Engineer: This site on dUTP diphosphatase from the Terrabacteria group mixes aromatic and other nonpolar side chains with charged ones across strands, loops and a helix. A binder has to cover the greasy surface while satisfying the polar groups beside it.

The target sequence is: MRGFEKAKDYEELNIELPKRGTRRSAGYDFALIEETIIPAGKIVWGKTGLKAYMTDDEVLFIYPRSSLARKRGLMLSNNVGVVDSDYYGNPDNDGHIMISLYNFTDKEVVLPKGERVAQGIFQKYLIVTDEEEILKERLGGFGSTGN

The starting design, a 94-residue helical minibinder, is: SMSRRERLQQRMIELLQQMIDIFLERLDLSEEERRGLEEMRAILEYAAENPGADQEVQFALNHVQQVMVDNNDKIKKEDRRRLAPLMIQLAEAS

The two are predicted to dock like this:
Amino acid sequence: MRGFEKAKDYEELNIELPKRGTRRSAGYDFALIEETIIPAGKIVWGKTGLKAYMTDDEVLFIYPRSSLARKRGLMLSNNVGVVDSDYYGNPDNDGHIMISLYNFTDKEVVLPKGERVAQGIFQKYLIVTDEEEILKERLGGFGSTGN
Amino acid sequence: SMSRRERLQQRMIELLQQMIDIFLERLDLSEEERRGLEEMRAILEYAAENPGADQEVQFALNHVQQVMVDNNDKIKKEDRRRLAPLMIQLAEAS
């Protein structure tokens, strides 16, 4: 199944789980859990306090909200974020989803706590049809002996 | 006469052309980056004469945004002052 949870370090915070704008829209809105200051020409990672779980054949794509550039002069530095299913519970950060905010203007931007900056869409994805054969070749060819 | 959508698309083309010109003039670009921008310029010239070229304009927009990010640390404050309003106007036109 799929959904959102608070990342471990943020369980004490009162974080509202992402919602869609309407019952038929695809995107779940992500809000910042704290005031976030992005200096002119800098990239800052905004905290959501959330992680996502999904089935192995699914991915969560992160897109900017359309108002982000227009109203704030910000964009996502990675254009589209990719959250893989195995990022959940990542040993380094528990799978914490952060938003890469690039300030392309010459003035500081201050985003208040609760500002919605991105939206996530779950999608199924496909893999190459011969993936099992490719993996066997990589493991059996020379990688299985240690290099 | 042109529709409102067609007028917004032409506005996007003009803004993208201005950004490309600034990049080519002001940024210390690799040969590959310069060639890519020249290709986007040609695509936008085609799109300006072909109202159905929505995907071409979107492709050029994505490319220009990527150039901005990729070269961010080389963009002088003076050039950022020129580029930022164009980026905002592109967002308003999209």
């Amino acid at each position: 199944m799929r959904g959102f949870e608070k990342a471990k370090d943020y369980e004490e915070l009162n974080i509202e789980l992402p919602k869609r704008g309407t019952r038929r829209s695809a995107g779940y809105d992500f809000a910042l859990i704290e005031e976030t200051i992005i200096p002119a020409g800098k990239i800052v990672w905004g905290k959501t306090g959330l992680k996502a779980y999904m089935t192995d054949d699914e991915v969560l794509f992160i897109y900017p909200r359309s108002s982000l550039a227009r109203k704030r002069g910000l964009m996502l530095s990675n254009n589209v974020g990719v959250v893989d299913s195995d990022y959940y519970g990542n040993p380094d950060n528990d799978g914490h989803i952060m938003i890469s905010l690039y300030n392309f203007t010459d003035k500081e931007v201050v985003l208040p706590k609760g500002e919605r900056v991105a939206q996530g869409i779950f999608q199924k994805y496909l893999i190459v049809t011969d993936e099992e054969e490719i993996l066997k070749e990589r493991l059996g060819g020379f990688g299985s002996t240690g290099n | 006469s042109m529709s409102r959508r067609e007028r917004l698309q032409q506005r996007m083309i003009e803004l993208l052309q201005q950004m490309i010109d600034i990049f080519l003039e002001r940024l210390d670009l690799s040969e590959e980056e310069r060639r890519g921008l020249e290709e986007m310029r040609a695509i936008l010239e085609y799109a300006a004469e072909n109202p159905g070229a929505d995907q071409e304009v979107q492709f050029a927009l994505n490319h220009v945004q990527q150039v901005m990010v990729d070269n961010n640390d080389k963009i002088k404050k003076e050039d950022r002052r020129r580029l930022a309003p164009l980026m905002i106007q592109l967002a308003e036109a999209s």

How do they meet?

Analyst: The structures and the effect of every replacement are computed predictions, not measurements. I mark target residues as such; all others are the binder's. On helix 3, Q65 and V69 touch target M75, while M68, V69 and N72 meet target Y102. On helix 4, R80, A84, M87 and I88 gather around target F104, R81 pairs with target D106, and A91 and E92 reach target R70.

Engineer: What does M2->L/F59->Y do?

Analyst: The predicted effect is neutral, so the starting design remains the parent sequence. Neither loop position 2 nor position 59 on helix 3 keeps contact with the target, before or after.

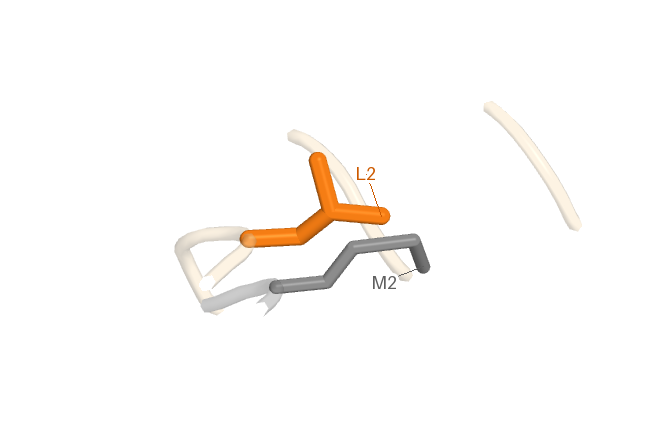
M2->L, with the old side chain gray and the new one orange; target residues, blue in close-ups, are too distant to appear here. These views use one predicted model apiece and draw its polar contacts as dashes; the discussion ignores those that don't recur across predictions.

Engineer: And Q9->F/N72->S?

Analyst: This variant is expected to enhance affinity and becomes the parent sequence. Position 9, on helix 1, stays off the interface. Serine keeps asparagine's hydrogen bonds to target Y102 and the target G41 backbone. The M68 backbone gains a hydrogen bond to target Y102, and D73 a salt bridge to target K42, while R80 loses its bond to the target F104 backbone and A91 eases off target A69 and R70. The shorter serine may let helix 3 settle closer, though neither replacement is tested alone.

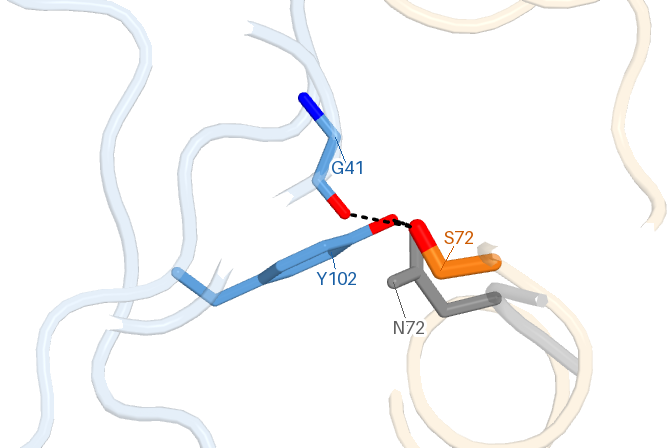
N72->S beside target G41 and Y102.

Engineer: How does S72->G/R81->N/E92->V fare?

Analyst: The calculation strongly disfavors it and finds no reliable binding arrangement. Glycine lacks the hydrogen-bonding hydroxyl of S72, asparagine cannot form R81's salt bridge with target D106, and valine removes a negative charge beside target R70. Any of these could contribute.

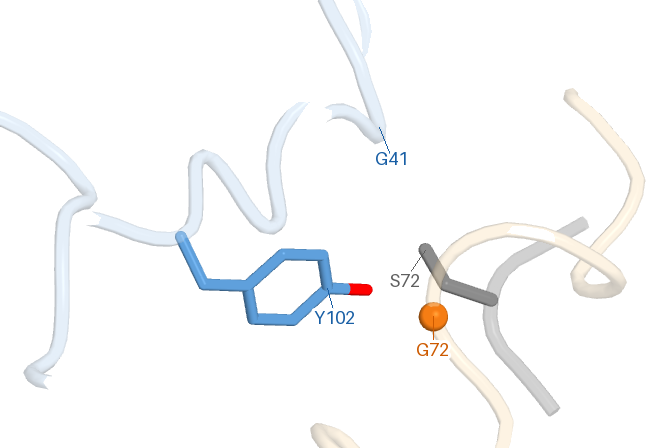
S72->G beside target G41 and Y102.

Engineer: What about Q65->K/K76->T?

Analyst: The predicted effect is positive, and both replacements carry forward. Lysine lies against target M75 as glutamine does, and loop position 76 has no lasting contact either way. N62 gains a hydrogen bond to target N79, so the benefit may be indirect.

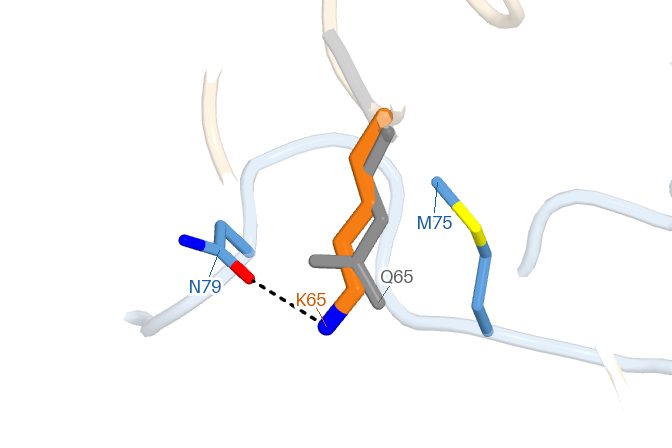
Q65->K with target M75 and N79.

Engineer: And M2->L/D21->S/P85->D?

Analyst: It is predicted to boost binding, so all three enter the parent sequence. None holds a target contact, though R80 regains a contact with target G41 seen in the starting design. Removing proline may steady helix 4, but the contacts do not really explain the gain.

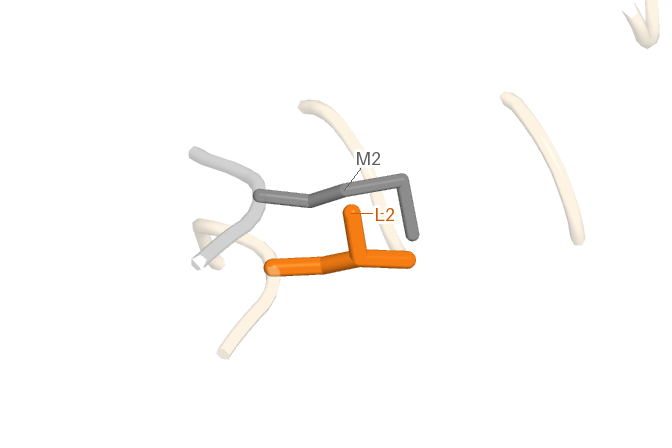
M2->L, with no target residue near enough to draw.

Engineer: What comes of N62->G/M68->R/R81->Y?

Analyst: It is expected to reduce affinity sharply, and the binder cannot be placed with confidence. In the parent sequence, N62 bonds to target N79, M68 covers target Y102 and F104, and R81 rests on target D106. Putting a charge into that aromatic patch may be costly, as may a flexible glycine in helix 3.

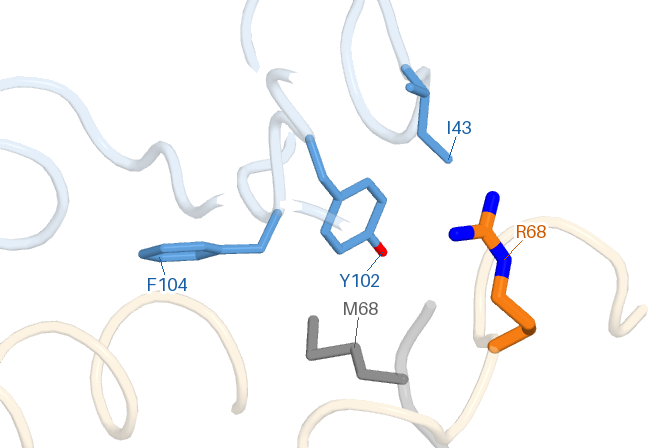
M68->R overlaid on the earlier pose, with target I43, Y102 and F104.

Engineer: How about S72->E/D73->S/A84->L?

Analyst: The predicted effect is strongly negative, with no dependable pose. Serine at 73 cannot keep the salt bridge to target K42. The other replacements enlarge small residues, S72 against target G41 and Y102, and A84 against target F104 and T105, so crowding is plausible.

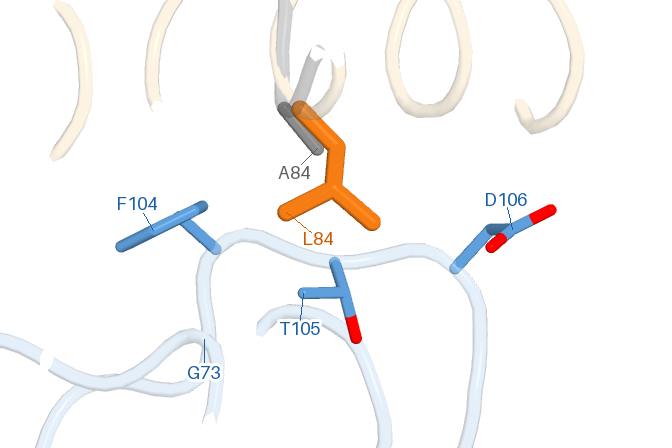
A84->L overlaid on the earlier pose, with target G73, F104, T105 and D106.

Engineer: And K77->E/R80->M?

Analyst: That is expected to hurt badly, leaving the binder's placement uncertain. R80 lies across target G41, F104, T105 and D106 and hydrogen-bonds to target Y102. Methionine offers a long chain but no side-chain donor. Glutamate at 77, on helix 4, also puts an acid where lysine touches target D106, which may repel it.

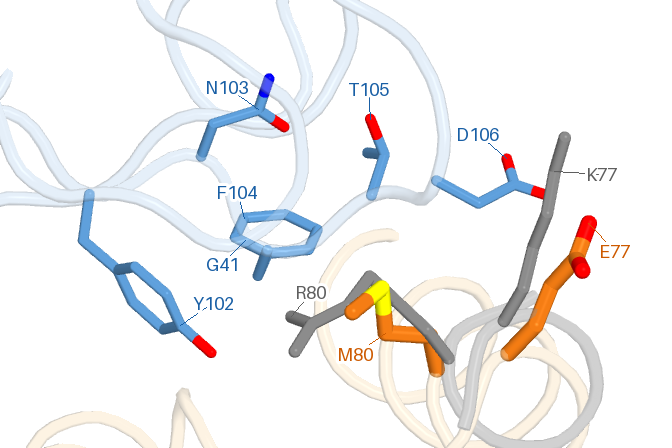
K77->E/R80->M with target G41 and Y102 through D106.

Engineer: What does D73->E/R81->H do?

Analyst: Predicted affinity is essentially unchanged, and the parent sequence stays. Glutamate preserves the salt bridge to target K42, while histidine hydrogen-bonds to target D106 in place of arginine's packing. Both positions seem to accept a replacement that serves the same partner.

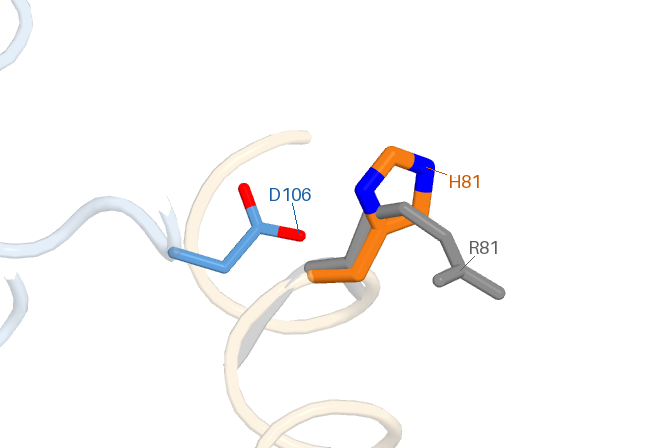
R81->H beside target D106.

Engineer: What about S72->M/R80->I/I88->Q?

Analyst: This variant is heavily disfavored by the calculation, and no clear pose emerges. It removes the side-chain hydrogen bonds that S72 and R80 make to target Y102, and puts a polar amide where I88 meets target F104. Their separate costs are unknown.

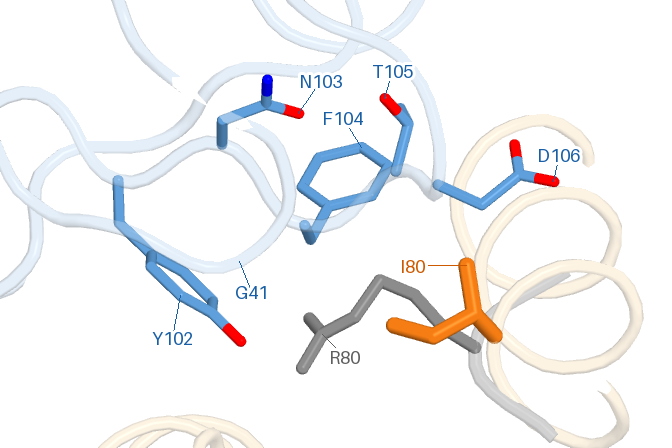
R80->I overlaid on the earlier pose, with target G41 and Y102 through D106.

Engineer: And D73->L/R80->Y?

Analyst: It is predicted to diminish binding greatly, with no trustworthy arrangement to inspect. Leucine cannot pair with the charge of target K42, and a rigid tyrosine ring probably cannot follow arginine's path along the target loop to target Y102.

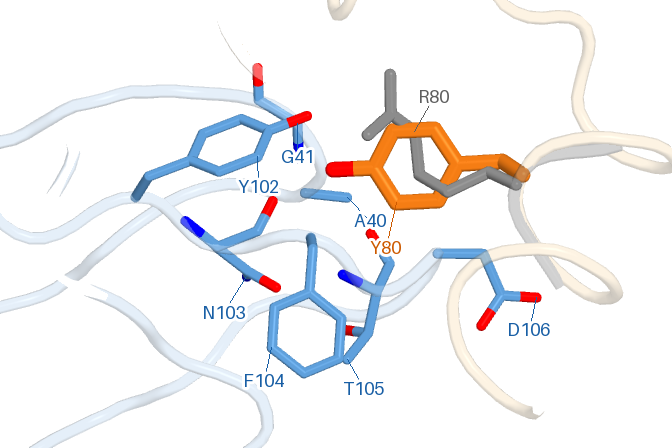
R80->Y overlaid on the earlier pose, with target A40, G41 and Y102 through D106.

Engineer: How does V69->P/E92->D fare?

Analyst: A large reduction in affinity is expected. V69 sits against target S77 and Y102, and E92 against target R70; neither new residue keeps those contacts, and R81 leaves target D106. Proline may distort helix 3, while aspartate may be too short to reach.

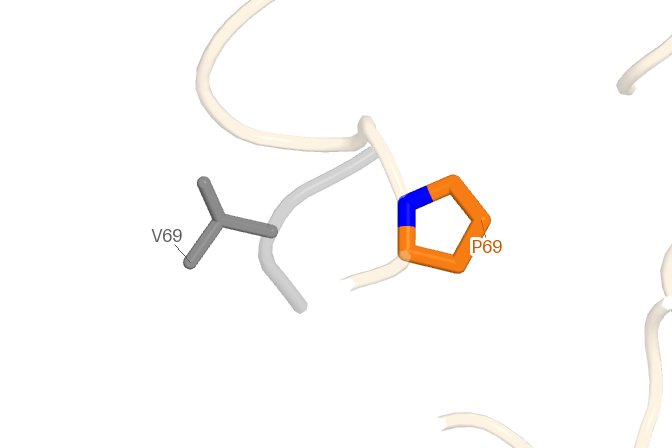
V69->P, with the old binder overlaid on the new pose and no target residue close enough to draw.

Engineer: What comes of R80->G/A84->H?

Analyst: The calculation disfavors it severely and settles on no convincing pose. Glycine removes the whole side chain that spans the target loop and bonds to target Y102. Histidine may also be too bulky for alanine's place against target F104 and T105.

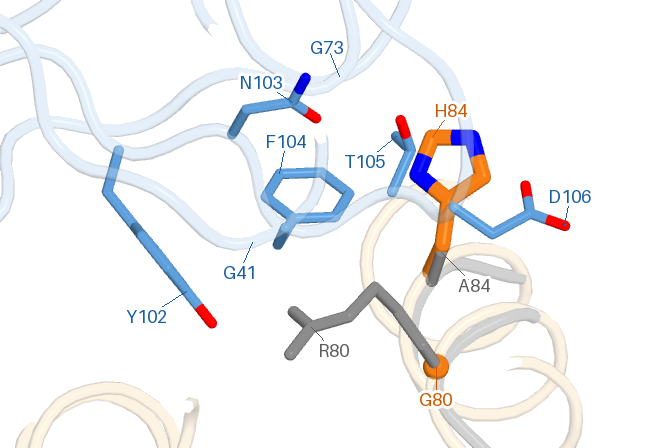
R80->G/A84->H overlaid on the earlier pose, with target G41, G73 and Y102 through D106.

Engineer: And D73->L/A91->V?

Analyst: It is expected to hurt. Valine rests on target A69, which alanine only grazes, but leucine gives up the salt bridge and hardly reaches target K42. The added packing may not repay the lost charge pair. The drop is smaller than with D73->L/R80->Y, suggesting that R80->Y adds to the damage there.

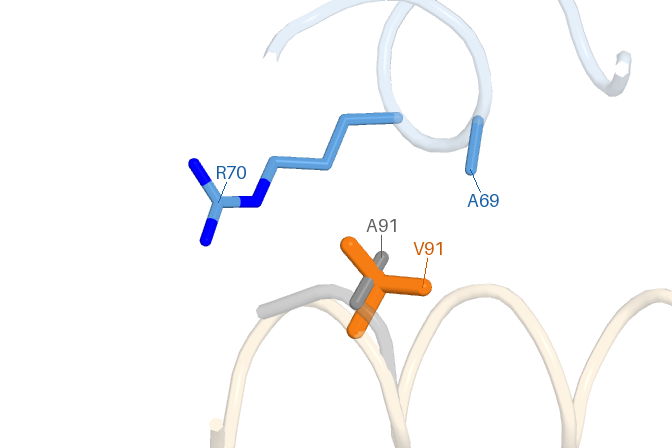
A91->V with target A69 and R70.

Engineer: How about Q66->H/R80->Y/M87->V?

Analyst: Its predicted effect is very negative, and the pose is unresolved. Q66, on helix 3, only brushes target S77, so the likelier causes are losing arginine's contacts and shortening M87, which leans on target F104.

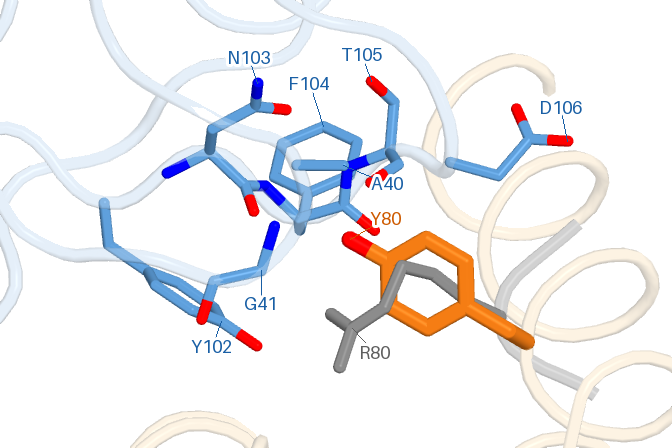
R80->Y laid onto the earlier pose, beside target A40, G41 and Y102 through D106.

Engineer: What does S72->G/K77->Y do?

Analyst: It is predicted to diminish binding steeply. Tyrosine keeps contact with target D106 and adds a hydrogen bond, but glycine loses serine's bonds to target G41 and Y102. M68 also stops packing against target Y102 and F104, and R80 slips off target G41. Both variants containing S72->G fare very poorly, which suggests that serine helps seat its neighbors, although neither isolates it.

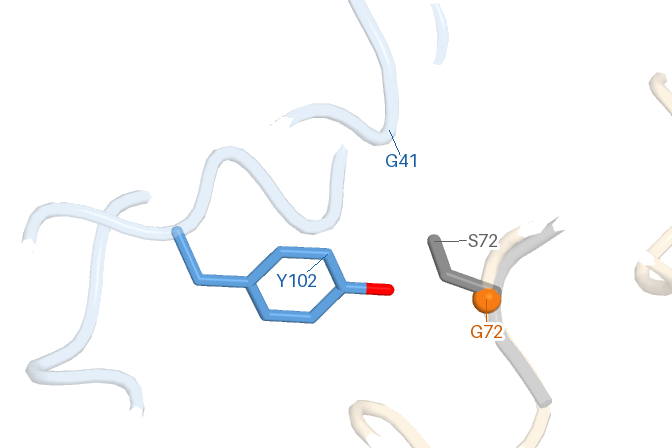
S72->G with target G41 and Y102.

Engineer: Which design comes out best overall?

Analyst: The one carrying M2->L/Q9->F/D21->S/Q65->K/N72->S/K76->T/P85->D. The calculation strongly favors it over the start and predicts its interface with confidence.

Its sequence is: SLSRRERLFQRMIELLQQMISIFLERLDLSEEERRGLEEMRAILEYAAENPGADQEVQFALNHVKQVMVDNSDKITKEDRRRLADLMIQLAEAS

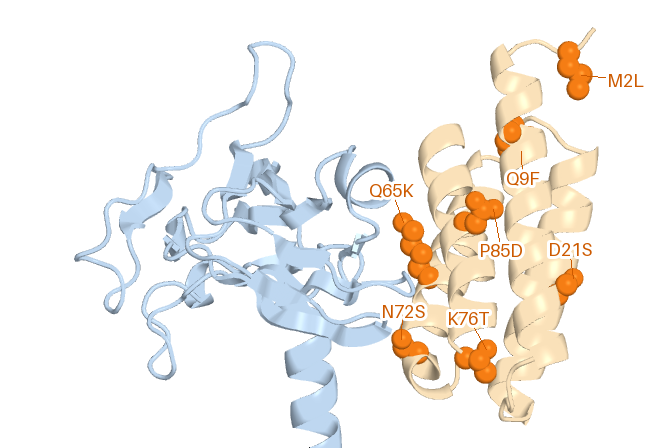
The final complex, with the target pale blue, the binder pale orange and side chains that differ from the start as orange spheres.

Engineer: So what does this target want from a binder?

Analyst: The predictions favor two helices covering target Y102 and F104 with nonpolar side chains: M68, V69, M87, I88 and a small A84. They favor a compact hydrogen-bonding residue at 72 for target G41 and Y102, and arginine at 80 to span the loop. Every variant replacing R80 is strongly disfavored, though each carries other changes too. At the rim, either aspartate or glutamate at 73 suits target K42, and arginine or histidine at 81 suits target D106.

Since the replacements come in groups, the cautions are inferences: avoid glycine or long side chains at 72, bulk at 84, charged or polar residues at 68 and 88, an acid facing target D106, loss of the acid at 73, and proline within helix 3.